# Designing an antibody Fv against an EthD domain-containing protein

The site on this EthD domain-containing protein from Byssothecium circinans poses a problem of mixed chemistry. Acidic and basic side chains lie among aromatic and aliphatic ones, across several helices and loops. A binder has to cover the nonpolar surface while finding partners for the charges it shields from water.

Target sequence: MAFNDCDCIREYLARYPSHKVGFVVYRLTYKDDTEWAKFMDHLNAITRKKLERTSDDDLFASIDWSVQDDPSLDGLDTDQVRERFQQWVKDDSAGYDRKAASDVYPRHMACVAVDQSHVDMVLQDISSSDANYRPQAFVQLVSINRREYINDRKRDGYMFPDLRSLFPRIYSLLEAPGWESAYRDCM

Starting Fv: VH: QVQLVQSGAEVKKPGSSVKVSCKASGYAFNRYAIHWVRQAPGQGLEWMGVIEIFNGETDYNQRFKGRVTITADESTSTAYMELSSLRSEDTAVYYCARTMGKGNIIAYWGQGTLVTVSS VL: DIVMTQTPLSLSVTPGQPASISCRSSRSLVNDFGNNELHWYLQKPGQSPQLLIYKASNRDIGVPDRFSGSGSGTDFTLKISRVEAEDVGVYYCSQSLELPLTFGQGTKLEIK

Structure prediction before any mutation:
């Protein structure tokens, strides 16, 4: 029997049954709340669809995107988002050390940053009636670390996963084998 | 349930080789490293080497350089450790072990395989 | 290679009493992310080692809260607040900062 991305997530939840899974999402655009709602609806629909393909749709109830929705986030750059996320992880770790989670809990390893260009791509994806249209939407995934290793060299700590790969694929790869494997899957 | 089941005990003569198997189940085999650690009777733990399954890379304790070969077969979810040119001081229990996550923290251990080297 | 030194090598404890085991490394075990790559294992008689504490202070799942780990850099301590009969065995500290992974000599805990 082949083990899939969701089995890795279930191993975590068996160890820590009260924890949530999924990335914290930072809303960086405040031009239109209706467009934002469509973005979030689409993220949830894609995620549920992916889970249904492997009969893992029960895991959807364990996902908490913890959307950071505050106008002060409008237009923040990657380093500013990382600083906010580092604080969020510190606060979320009140019962344990952030350092311990760095090897086992993807929710504390990276967050999702969504600006207007990402929202616009989702709006384009959901509005297409062309049978040959290929979905284009992606988001920024920001590592808690400013640098990450790729081929034994430190690179900037972010990547741009396709929205369809975000969960469970990219999420589970961050736990094992790690950032480089997730990065290569994005390419 | 993560499980590592090792091959049975072996009795070997000096100068021969032994190959111990470690059958993994209950997890995605190629995502986690497999380490090998041995323990001579009444002694402590000695790290022998590691294989990172996803890329096939290995690293060995230099004390065993040239004598230890670690391999894996993804199709059977089985890791192997071969120790050549056996000596009586190689008599030990040999463990395979899986990491907790992407790092080198050993979290799951096989049941151990006793290898006895005697004339 | 990073040398791991445990003290004491043997410990005899009256049930209900505390126990303390020290581990010293020849180099700092703090990694690039600020974590101490120091772990504690218990090998009960006739069994494989089992993880107790990882990254100096974090209990693995199912490990009773009477076990606690502390320390940073080169000096680490495992404490058992009230020793119970099932705690007998050999305790090992280990580092995962660099290969080869290395272990302390072990501390045998017995009930008095």
């Amino acid at each position: 029997m082949a083990f899939n991305d969701c089995d890795c997530i279930r191993e975590y939840l068996a160890r820590y049954p009260s924890h949530k899974v999924g990335f914290v999402v930072y809303r960086l655009t405040y031009k239109d709340d209706t467009e934002w709602a469509k973005f979030m609806d689409h993220l949830n629909a894609i995620t549920r669809k992916k889970l249904e393909r492997t009969s893992d749709d029960d895991l959807f109830a364990s996902i908490d995107w913890s959307v950071q929705d505050d106008p002060s986030l409008d237009g923040l750059d990657t380093d500013q988002v990382r600083e906010r996320f580092q604080q969020w992880v510190k606060d979320d770790s009140a019962g344990y050390d952030r350092k311990a989670a760095s090897d086992v809990y993807p929710r504390h390893m990276a967050c999702v940053a969504v600006d207007q260009s990402h929202v616009d791509m989702v709006l384009q994806d959901i509005s297409s009636s062309d049978a040959n249209y290929r979905p284009q939407a992606f988001v920024q995934l920001v590592s808690i670390n400013r640098r990450e290793y790729i081929n034994d060299r430190k690179r900037d700590g972010y990547m741009f996963p396709d929205l369809r790969s975000l969960f469970p694929r990219i999420y589970s790869l961050l736990e094992a084998p790690g950032w480089e494997s997730a990065y290569r899957d994005c390419m | 349930q993560v499980q590592l089941v090792q091959s049975g005990a072996e009795v070997k003569k000096p100068g021969s080789s032994v190959k111990v198997s470690c059958k993994a189940s209950g997890y995605a085999f190629n995502r986690y490293a497999i380490h090998w650690v041995r323990q001579a009777p009444g002694q402590g733990l000695e790290w022998m080497g590691v294989i990172e399954i996803f890329n096939g890379e290995t690293d060995y304790n230099q004390r065993f350089k040239g004598r230890v070969t670690i391999t894996a077969d993804e199709s059977t979810s089985t890791a192997y450790m071969e120790l050549s040119s056996l000596r009586s001081e190689d008599t030990a229990v040999y463990y395979c072990a899986r990491t907790m996550g992407k790092g080198n923290i050993i979290a799951y251990w096989g049941q151990g395989t006793l290898v006895t080297v005697s004339s | 290679d990073i040398v791991m030194t445990q003290t004491p090598l043997s410990l005899s404890v009256t049930p209900g009493q505390p126990a303390s085991i020290s581990c010293r490394s020849s180099r700092s075990l703090v990694n690039d992310f600020g974590n101490n790559e120091l772990h504690w294992y218990l090998q009960k008689p006739g069994q494989s080692p089992q993880l107790l504490i990882y990254k100096a202070s974090n209990r693995d799942i199912g490990v009773p809260d009477r076990f606690s780990g502390s320390g940073s850099g080169t000096d680490f301590t495992l404490k058992i607040s009230r020793v119970e009969a099932e705690d007998v065995g050999v305790y090992y500290c280990s580092q995962s900062l660099e290969l080869p992974l290395t272990f302390g000599q072990g501390t045998k805990l017995e009930i008095k």

All structures and outcomes here are computed, and none has been confirmed by experiment. Numbering runs sequentially along each chain, without an antibody numbering scheme. Binder residues are marked VH or VL, and unmarked residues belong to the target. Each round is built on the working design, the best so far, and compared with it.

## 1. VH Gly26 and VH Phe54

As a result of changing VH glycine 26 to serine and VH phenylalanine 54 to threonine, predicted affinity holds. In CDR-H1, the serine gives up a marginal touch on Phe3. In CDR-H2, threonine rests against Pro177 as the ring did, suggesting that a small side chain can supply this contact. Neither edit is kept.

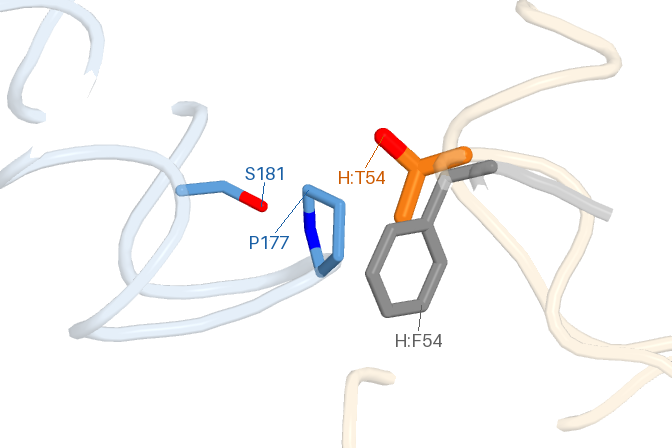
VH phenylalanine 54 to threonine near Pro177 and Ser181, with the old side chain gray, the new one orange and target residues blue. The close-ups each come from a single predicted structure, whose polar contacts are dashed; some don't hold up in repeat predictions, and the text doesn't count them.

## 2. VH Glu57 and VH Lys102

Following VH glutamate 57 to lysine and VH lysine 102 to arginine, the Fv is predicted to bind about as strongly as before. VH position 57 has no lasting target contact with either charge. In CDR-H3, arginine preserves the packing on Met109 and Gly178 and adds Pro177. The hydrogen bond to Glu175 also survives, as it joins backbone to backbone. The working design is unchanged.

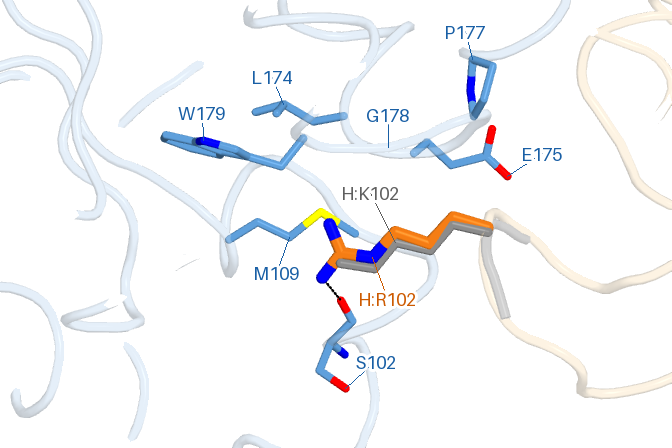
VH lysine 102 to arginine, with Met109, Glu175, Pro177 and Gly178.

## 3. VH Arg98 and VL Asn35

Predicted binding after VH arginine 98 to tyrosine and VL asparagine 35 to aspartate is far worse than that of the working design. The variant has no reliable pose, so only the old contacts offer clues. VH Arg98, at the base of CDR-H3, forms a salt bridge with Glu11 that neutral tyrosine cannot replace. VL Asn35 has no stable contact to lose, though the added charge could also hurt. Both edits are dropped.

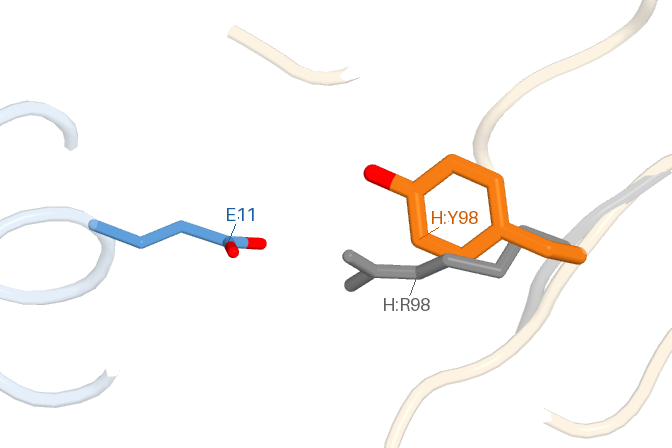
VH arginine 98 to tyrosine beside Glu11, overlaid on the earlier pose.

## 4. VH Lys102 and VH Asn104

With VH lysine 102 to proline and VH asparagine 104 to arginine installed, the Fv is expected to prove a far inferior binder. Its placement on the target becomes uncertain. Proline restricts the backbone and has no amide hydrogen, so it may disrupt the bond to Glu175, and it lacks lysine's reach toward Met109. VH Asn104 makes no persistent contact, but a bulky cation there might disturb the loop. The pair is discarded.

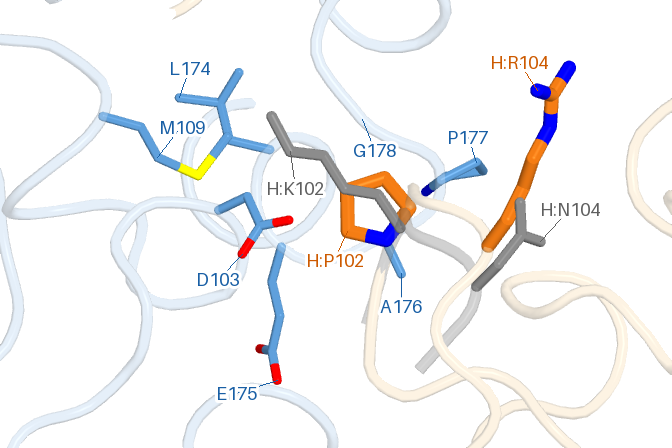
VH lysine 102 to proline and VH asparagine 104 to arginine, with Asp103, Met109, Glu175 and Gly178.

## 5. VH Tyr32 and VH Arg98

Changing VH tyrosine 32 to tryptophan and VH arginine 98 to asparagine sharply decreases predicted affinity and leaves no dependable pose. VH Tyr32, in CDR-H1, hydrogen bonds to Glu175 and lies against it and Ala176, where a larger ring may not fit. Asparagine is too short and lacks the charge to reproduce the Glu11 salt bridge. Either edit could be responsible, and neither is retained.

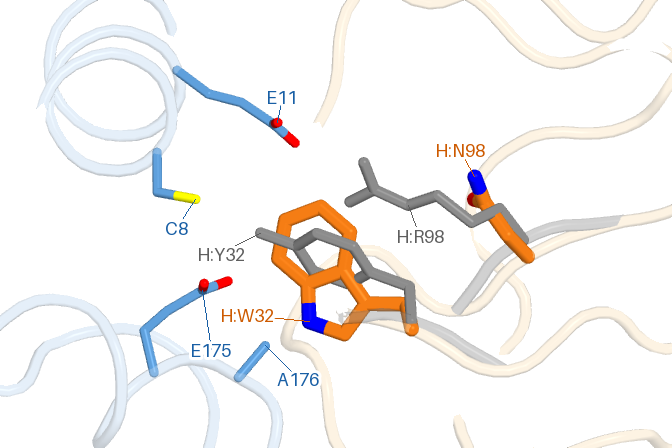
VH tyrosine 32 to tryptophan and VH arginine 98 to asparagine, overlaid on the earlier pose near Cys8, Glu11, Glu175 and Ala176.

## 6. VH Tyr32 and VL Ile61

After VH tyrosine 32 to methionine and VL isoleucine 61 to glutamate, the Fv is modelled to bind much more weakly. No convincing complex emerges. Methionine lacks the flat ring and hydroxyl that meet Glu175 and Ala176. VL Ile61, in CDR-L2, packs against Arg15, which already pairs with VL Asp60, so another acid may trade useful nonpolar contact for crowded charge. The working design stays.

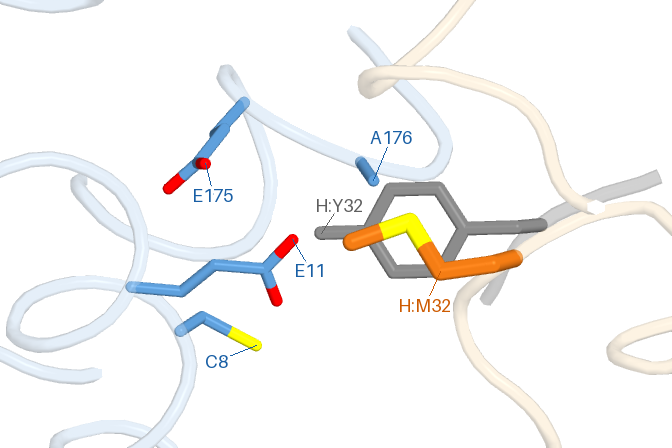
VH tyrosine 32 to methionine, with Cys8, Glu11, Glu175 and Ala176.

## 7. VH Lys102 and VL Gly34

Computed binding after VH lysine 102 to arginine and VL glycine 34 to proline is on par with that of the working design. Arginine again keeps lysine's contacts, so either long basic side chain seems to suit. The proline, in CDR-L1, only grazes Lys99, while neighboring VL Phe33 shifts from Asn145 to Ser102. These edits are not adopted.

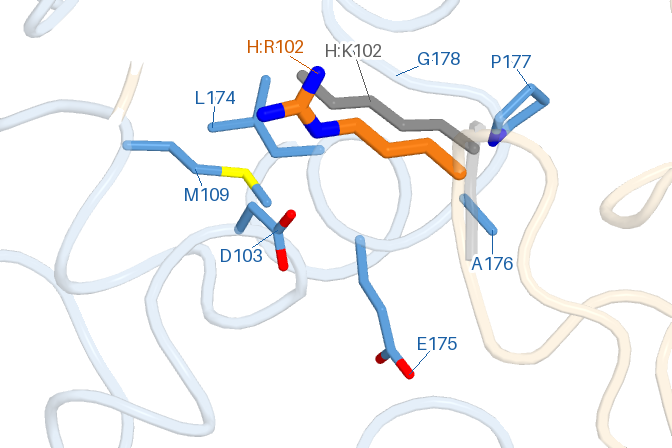
VH lysine 102 to arginine, with Asp103, Met109, Glu175 and Gly178.

## 8. VH Gly26 and VL Asp32

With VH glycine 26 to asparagine and VL aspartate 32 to tyrosine in place, the prediction is a roughly equivalent binder. Asparagine settles against Phe3, which glycine only skims, while tyrosine loses the aspartate's faint contact with Tyr149. Both positions appear peripheral in this pose, and neither edit goes forward.

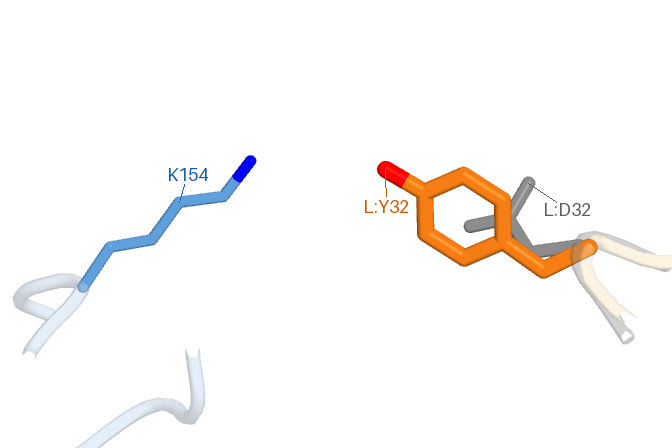
VL aspartate 32 to tyrosine near Lys154, with the old binder overlaid on the new pose.

## 9. VH Phe54 and VH Thr99

As a result of changing VH phenylalanine 54 to tyrosine and VH threonine 99 to valine, predicted affinity increases. Tyrosine keeps the Pro177 contact, extends the packing to Leu173 and Ser181, and hydrogen bonds to Arg169. Its ring plausibly holds the hydroxyl at a distance that threonine could not reach in round 1.

VH position 99 has no steady target contact before or after, though valine could help shape CDR-H3, so the credit cannot be divided. The gain comes despite lost hydrogen bonds from VH Arg31 to the Ala176 backbone and from VH Tyr108 to Glu11. Both edits enter the working design.

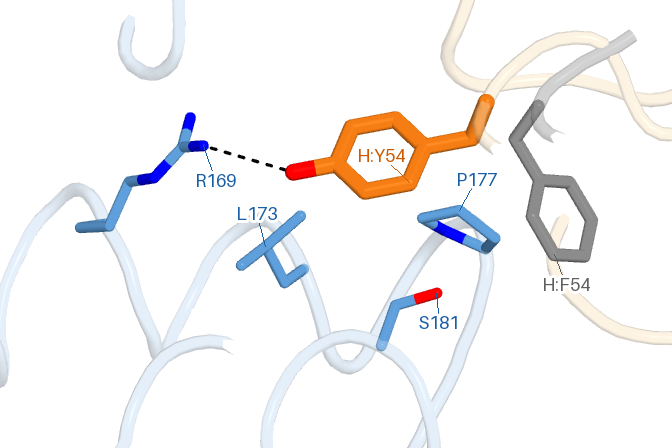
VH phenylalanine 54 to tyrosine, with Arg169, Leu173, Pro177 and Ser181.

## 10. VH Arg98 and VH Met100

Following VH arginine 98 to tyrosine and VH methionine 100 to leucine, the Fv is predicted to bind far more weakly. The model cannot place it with confidence. Branched leucine may fit Val104 less well than flexible methionine does. However, losing the Glu11 salt bridge is the feature shared with rounds 3 and 5, which makes it the stronger suspect. Both edits are set aside.

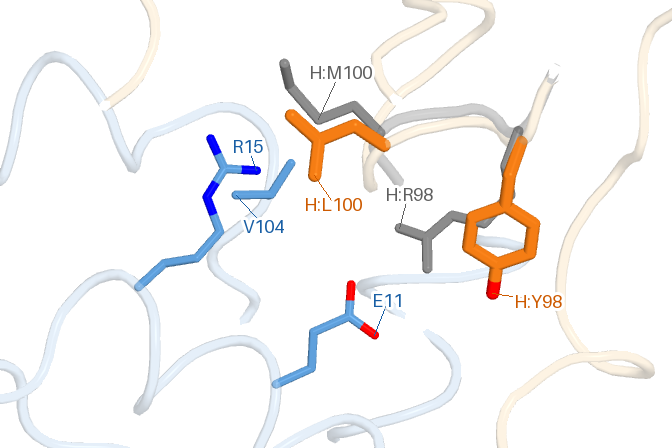
VH arginine 98 to tyrosine and VH methionine 100 to leucine, overlaid on the earlier pose near Glu11, Arg15 and Val104.

## 11. VH Tyr54 and VL Asp32

Modelled binding after VH tyrosine 54 to arginine and VL aspartate 32 to glutamate is worse than that of the working design. Arginine retains Pro177 and hydrogen bonds to Ser181, but loses Leu173 and Arg169, whose like charge may repel it. In the working design, VL Asp32 now hydrogen bonds to Tyr149 and forms a salt bridge with Lys154. The longer glutamate keeps neither, despite having the same charge. Hydrogen bonds gained elsewhere do not appear to compensate, and the edits are dropped.

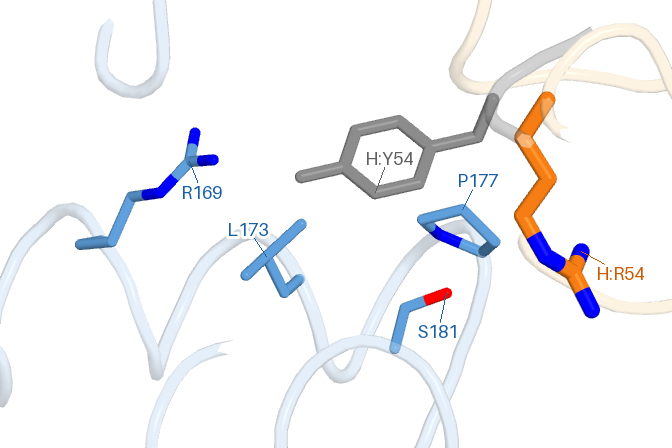
VH tyrosine 54 to arginine, with Arg169, Leu173, Pro177 and Ser181.

## 12. VH Arg31 and VH Met100

With VH arginine 31 to leucine and VH methionine 100 to phenylalanine installed, the Fv is expected to be a much poorer binder. No trustworthy pose is found. VH Arg31, in CDR-H1, sits near the like-charged Arg169, but forms a salt bridge with Asp5, hydrogen bonds to Ser172 and packs along Cys8, Leu173 and Ala176. Leucine could replace only the nonpolar part, and the rigid phenylalanine may also crowd Val104. Neither edit is kept.

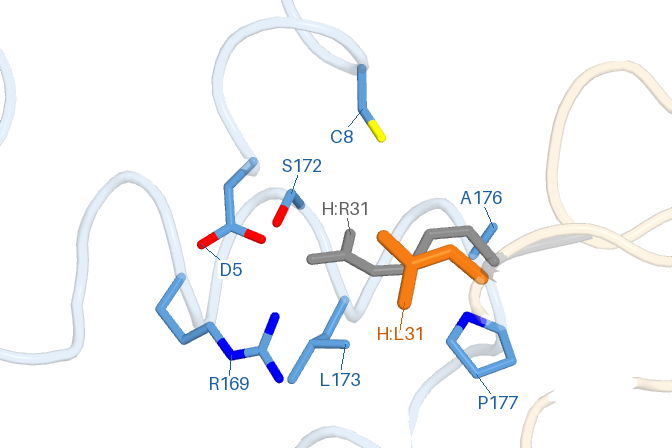
VH arginine 31 to leucine, with Asp5, Cys8, Arg169, Ser172, Leu173 and Ala176.

## 13. VH Arg31 and VL Ile61

Changing VH arginine 31 to tryptophan and VL isoleucine 61 to aspartate greatly lowers predicted affinity, and the pose is again unresolved. Tryptophan offers ample surface but no positive charge for Asp5. Aspartate, like glutamate in round 6, removes the hydrophobic side chain lying against Arg15. Both losses may matter, and the working design is unchanged.

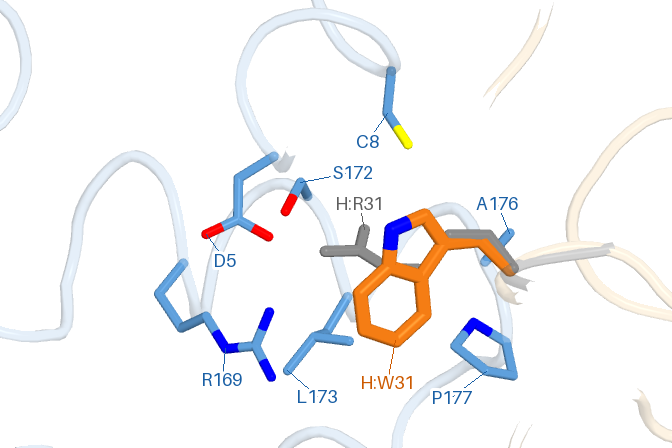
VH arginine 31 to tryptophan, overlaid on the earlier pose near Asp5, Cys8, Ser172 and Leu173.

## 14. VH Ala28 and VL Phe33

Following VH alanine 28 to valine and VL phenylalanine 33 to alanine, the Fv is predicted to bind about as well as before. In CDR-H1, valine turns light touches on Phe3 and Cys8 into packing and also reaches Asn4. In CDR-L1, alanine gives up Asn145, and VL Asp32 loses its bond to Tyr149. The effects may cancel, or each may be small. Neither edit is carried forward.

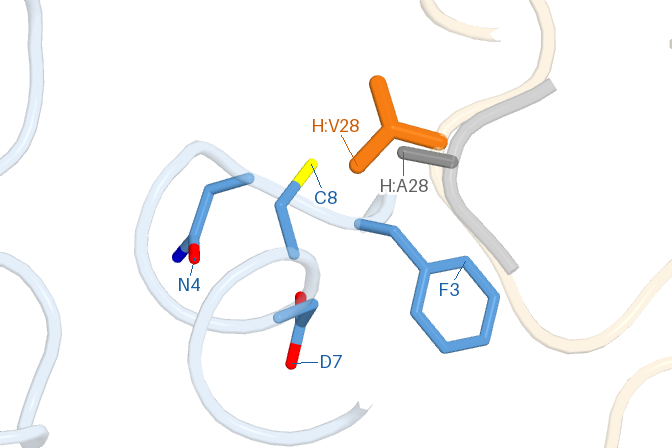
VH alanine 28 to valine, with Phe3, Asn4, Asp7 and Cys8.

## 15. VH Tyr32 and VL Asp32

Predicted binding after VH tyrosine 32 to aspartate and VL aspartate 32 to glycine falls far below that of the working design. The complex has no well-defined pose. The VH edit removes a ring and puts an acid near Glu175, where repulsion is likely. The VL edit removes the side chain that pairs with Tyr149 and Lys154. Both are discarded.

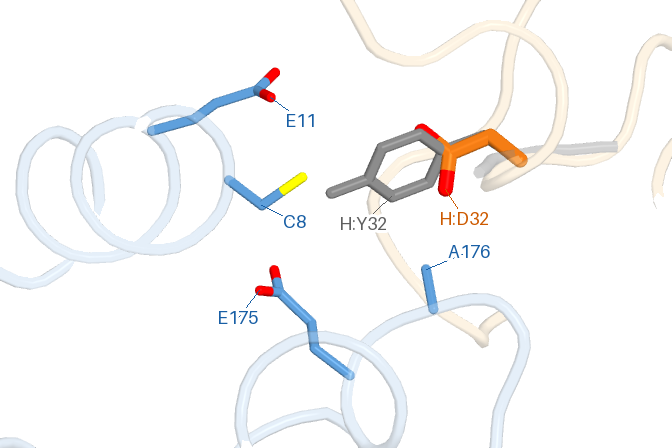
VH tyrosine 32 to aspartate, with Cys8, Glu11, Glu175 and Ala176.

## 16. VH Tyr27 and VH Arg31

With VH tyrosine 27 to phenylalanine and VH arginine 31 to asparagine installed, the prediction is a far inferior binder. Either ring at VH position 27 only brushes Phe3 and Glu11. Asparagine lies against Ala176 and Pro177, but loses Asp5, Cys8, Ser172 and Leu173. This points to the loss of arginine's length and charge, consistent with rounds 12 and 13, although the edit is not tested alone. The working design stays.

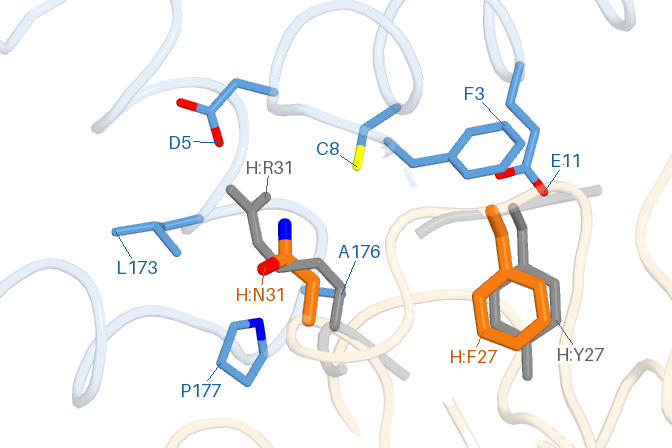
VH tyrosine 27 to phenylalanine and VH arginine 31 to asparagine, with Phe3, Asp5, Cys8, Glu11, Ala176 and Pro177.

## 17. VH Gly101 and VL Asn58

As a result of changing VH glycine 101 to phenylalanine and VL asparagine 58 to tyrosine, predicted affinity increases. The CDR-H3 glycine only skims Val104, Glu175 and Ala176. Phenylalanine packs among Tyr12, Arg15, Tyr16, Val104 and Glu175, apparently filling vacant space with aromatic and aliphatic walls. In CDR-L2, tyrosine firms up a glancing contact with Ala100, and may share in the gain.

Nearby, VH Met100 moves from Val104 to Arg15, and VH Tyr32 trades Glu175 for Cys8, so its hydrogen bond seems dispensable in this setting. Both edits are kept.

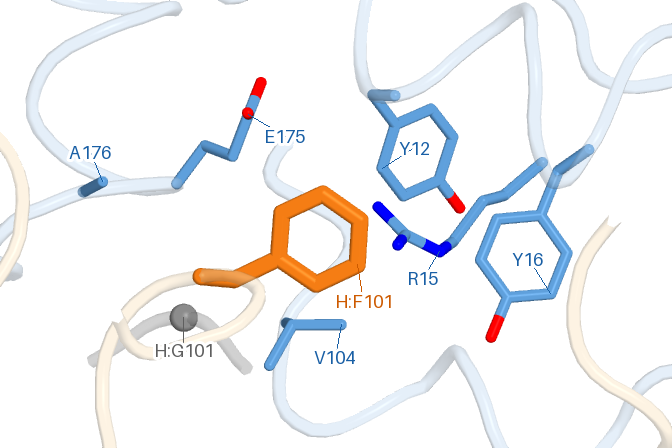
VH glycine 101 to phenylalanine, with Tyr12, Arg15, Tyr16, Val104, Glu175 and Ala176.

## The resulting design

The best design is the one from round 17, carrying VH Tyr54, VH Val99, VH Phe101 and VL Tyr58. Its interface is modelled with confidence, and it is predicted to bind far better than the starting Fv.

Final Fv: VH: QVQLVQSGAEVKKPGSSVKVSCKASGYAFNRYAIHWVRQAPGQGLEWMGVIEIYNGETDYNQRFKGRVTITADESTSTAYMELSSLRSEDTAVYYCARVMFKGNIIAYWGQGTLVTVSS VL: DIVMTQTPLSLSVTPGQPASISCRSSRSLVNDFGNNELHWYLQKPGQSPQLLIYKASYRDIGVPDRFSGSGSGTDFTLKISRVEAEDVGVYYCSQSLELPLTFGQGTKLEIK

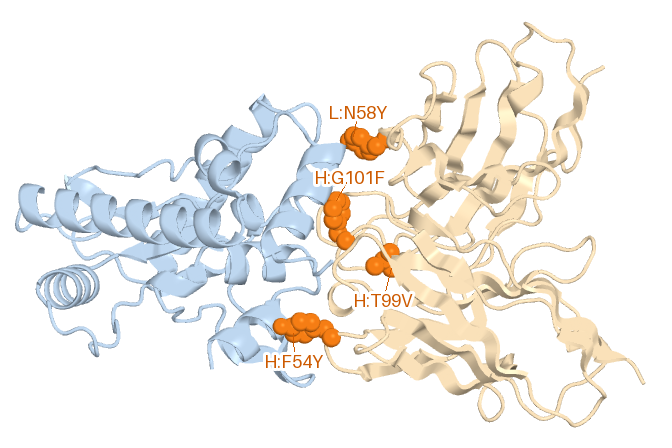
The final complex, with the target pale blue, the binder pale orange and side chains that differ from the start as orange spheres.

## What this target wants

The predictions favor keeping the charged anchors while adding aromatic surface where there is room. VH Arg31 supplies length and charge for Asp5 and its neighbors, and VH Arg98 pairs with Glu11. VH Tyr32 covers Cys8 and Ala176, while VH position 102 accepts lysine or arginine, with its backbone bonded to Glu175. The favored additions are VH Tyr54 reaching Arg169, VH Phe101 beside Tyr12 and Tyr16, and VL Tyr58 over Ala100.

In the final model, Arg15 is surrounded by nonpolar VH Met100, VH Phe101 and VL Ile61, with polar partners in VH Tyr108 and VL Asp60. Asp103 takes a salt bridge from VL Lys55 and hydrogen bonds from VL Asn31 and VL Asn35.

The predictions disfavor neutral replacements for either anchoring arginine, replacing VH Tyr32, proline at VH position 102, arginine at VH position 54 and acids at VL position 61. Extra contact around Phe3 brings no evident benefit. Because every edit is tested with a partner, these preferences for single positions remain inferences.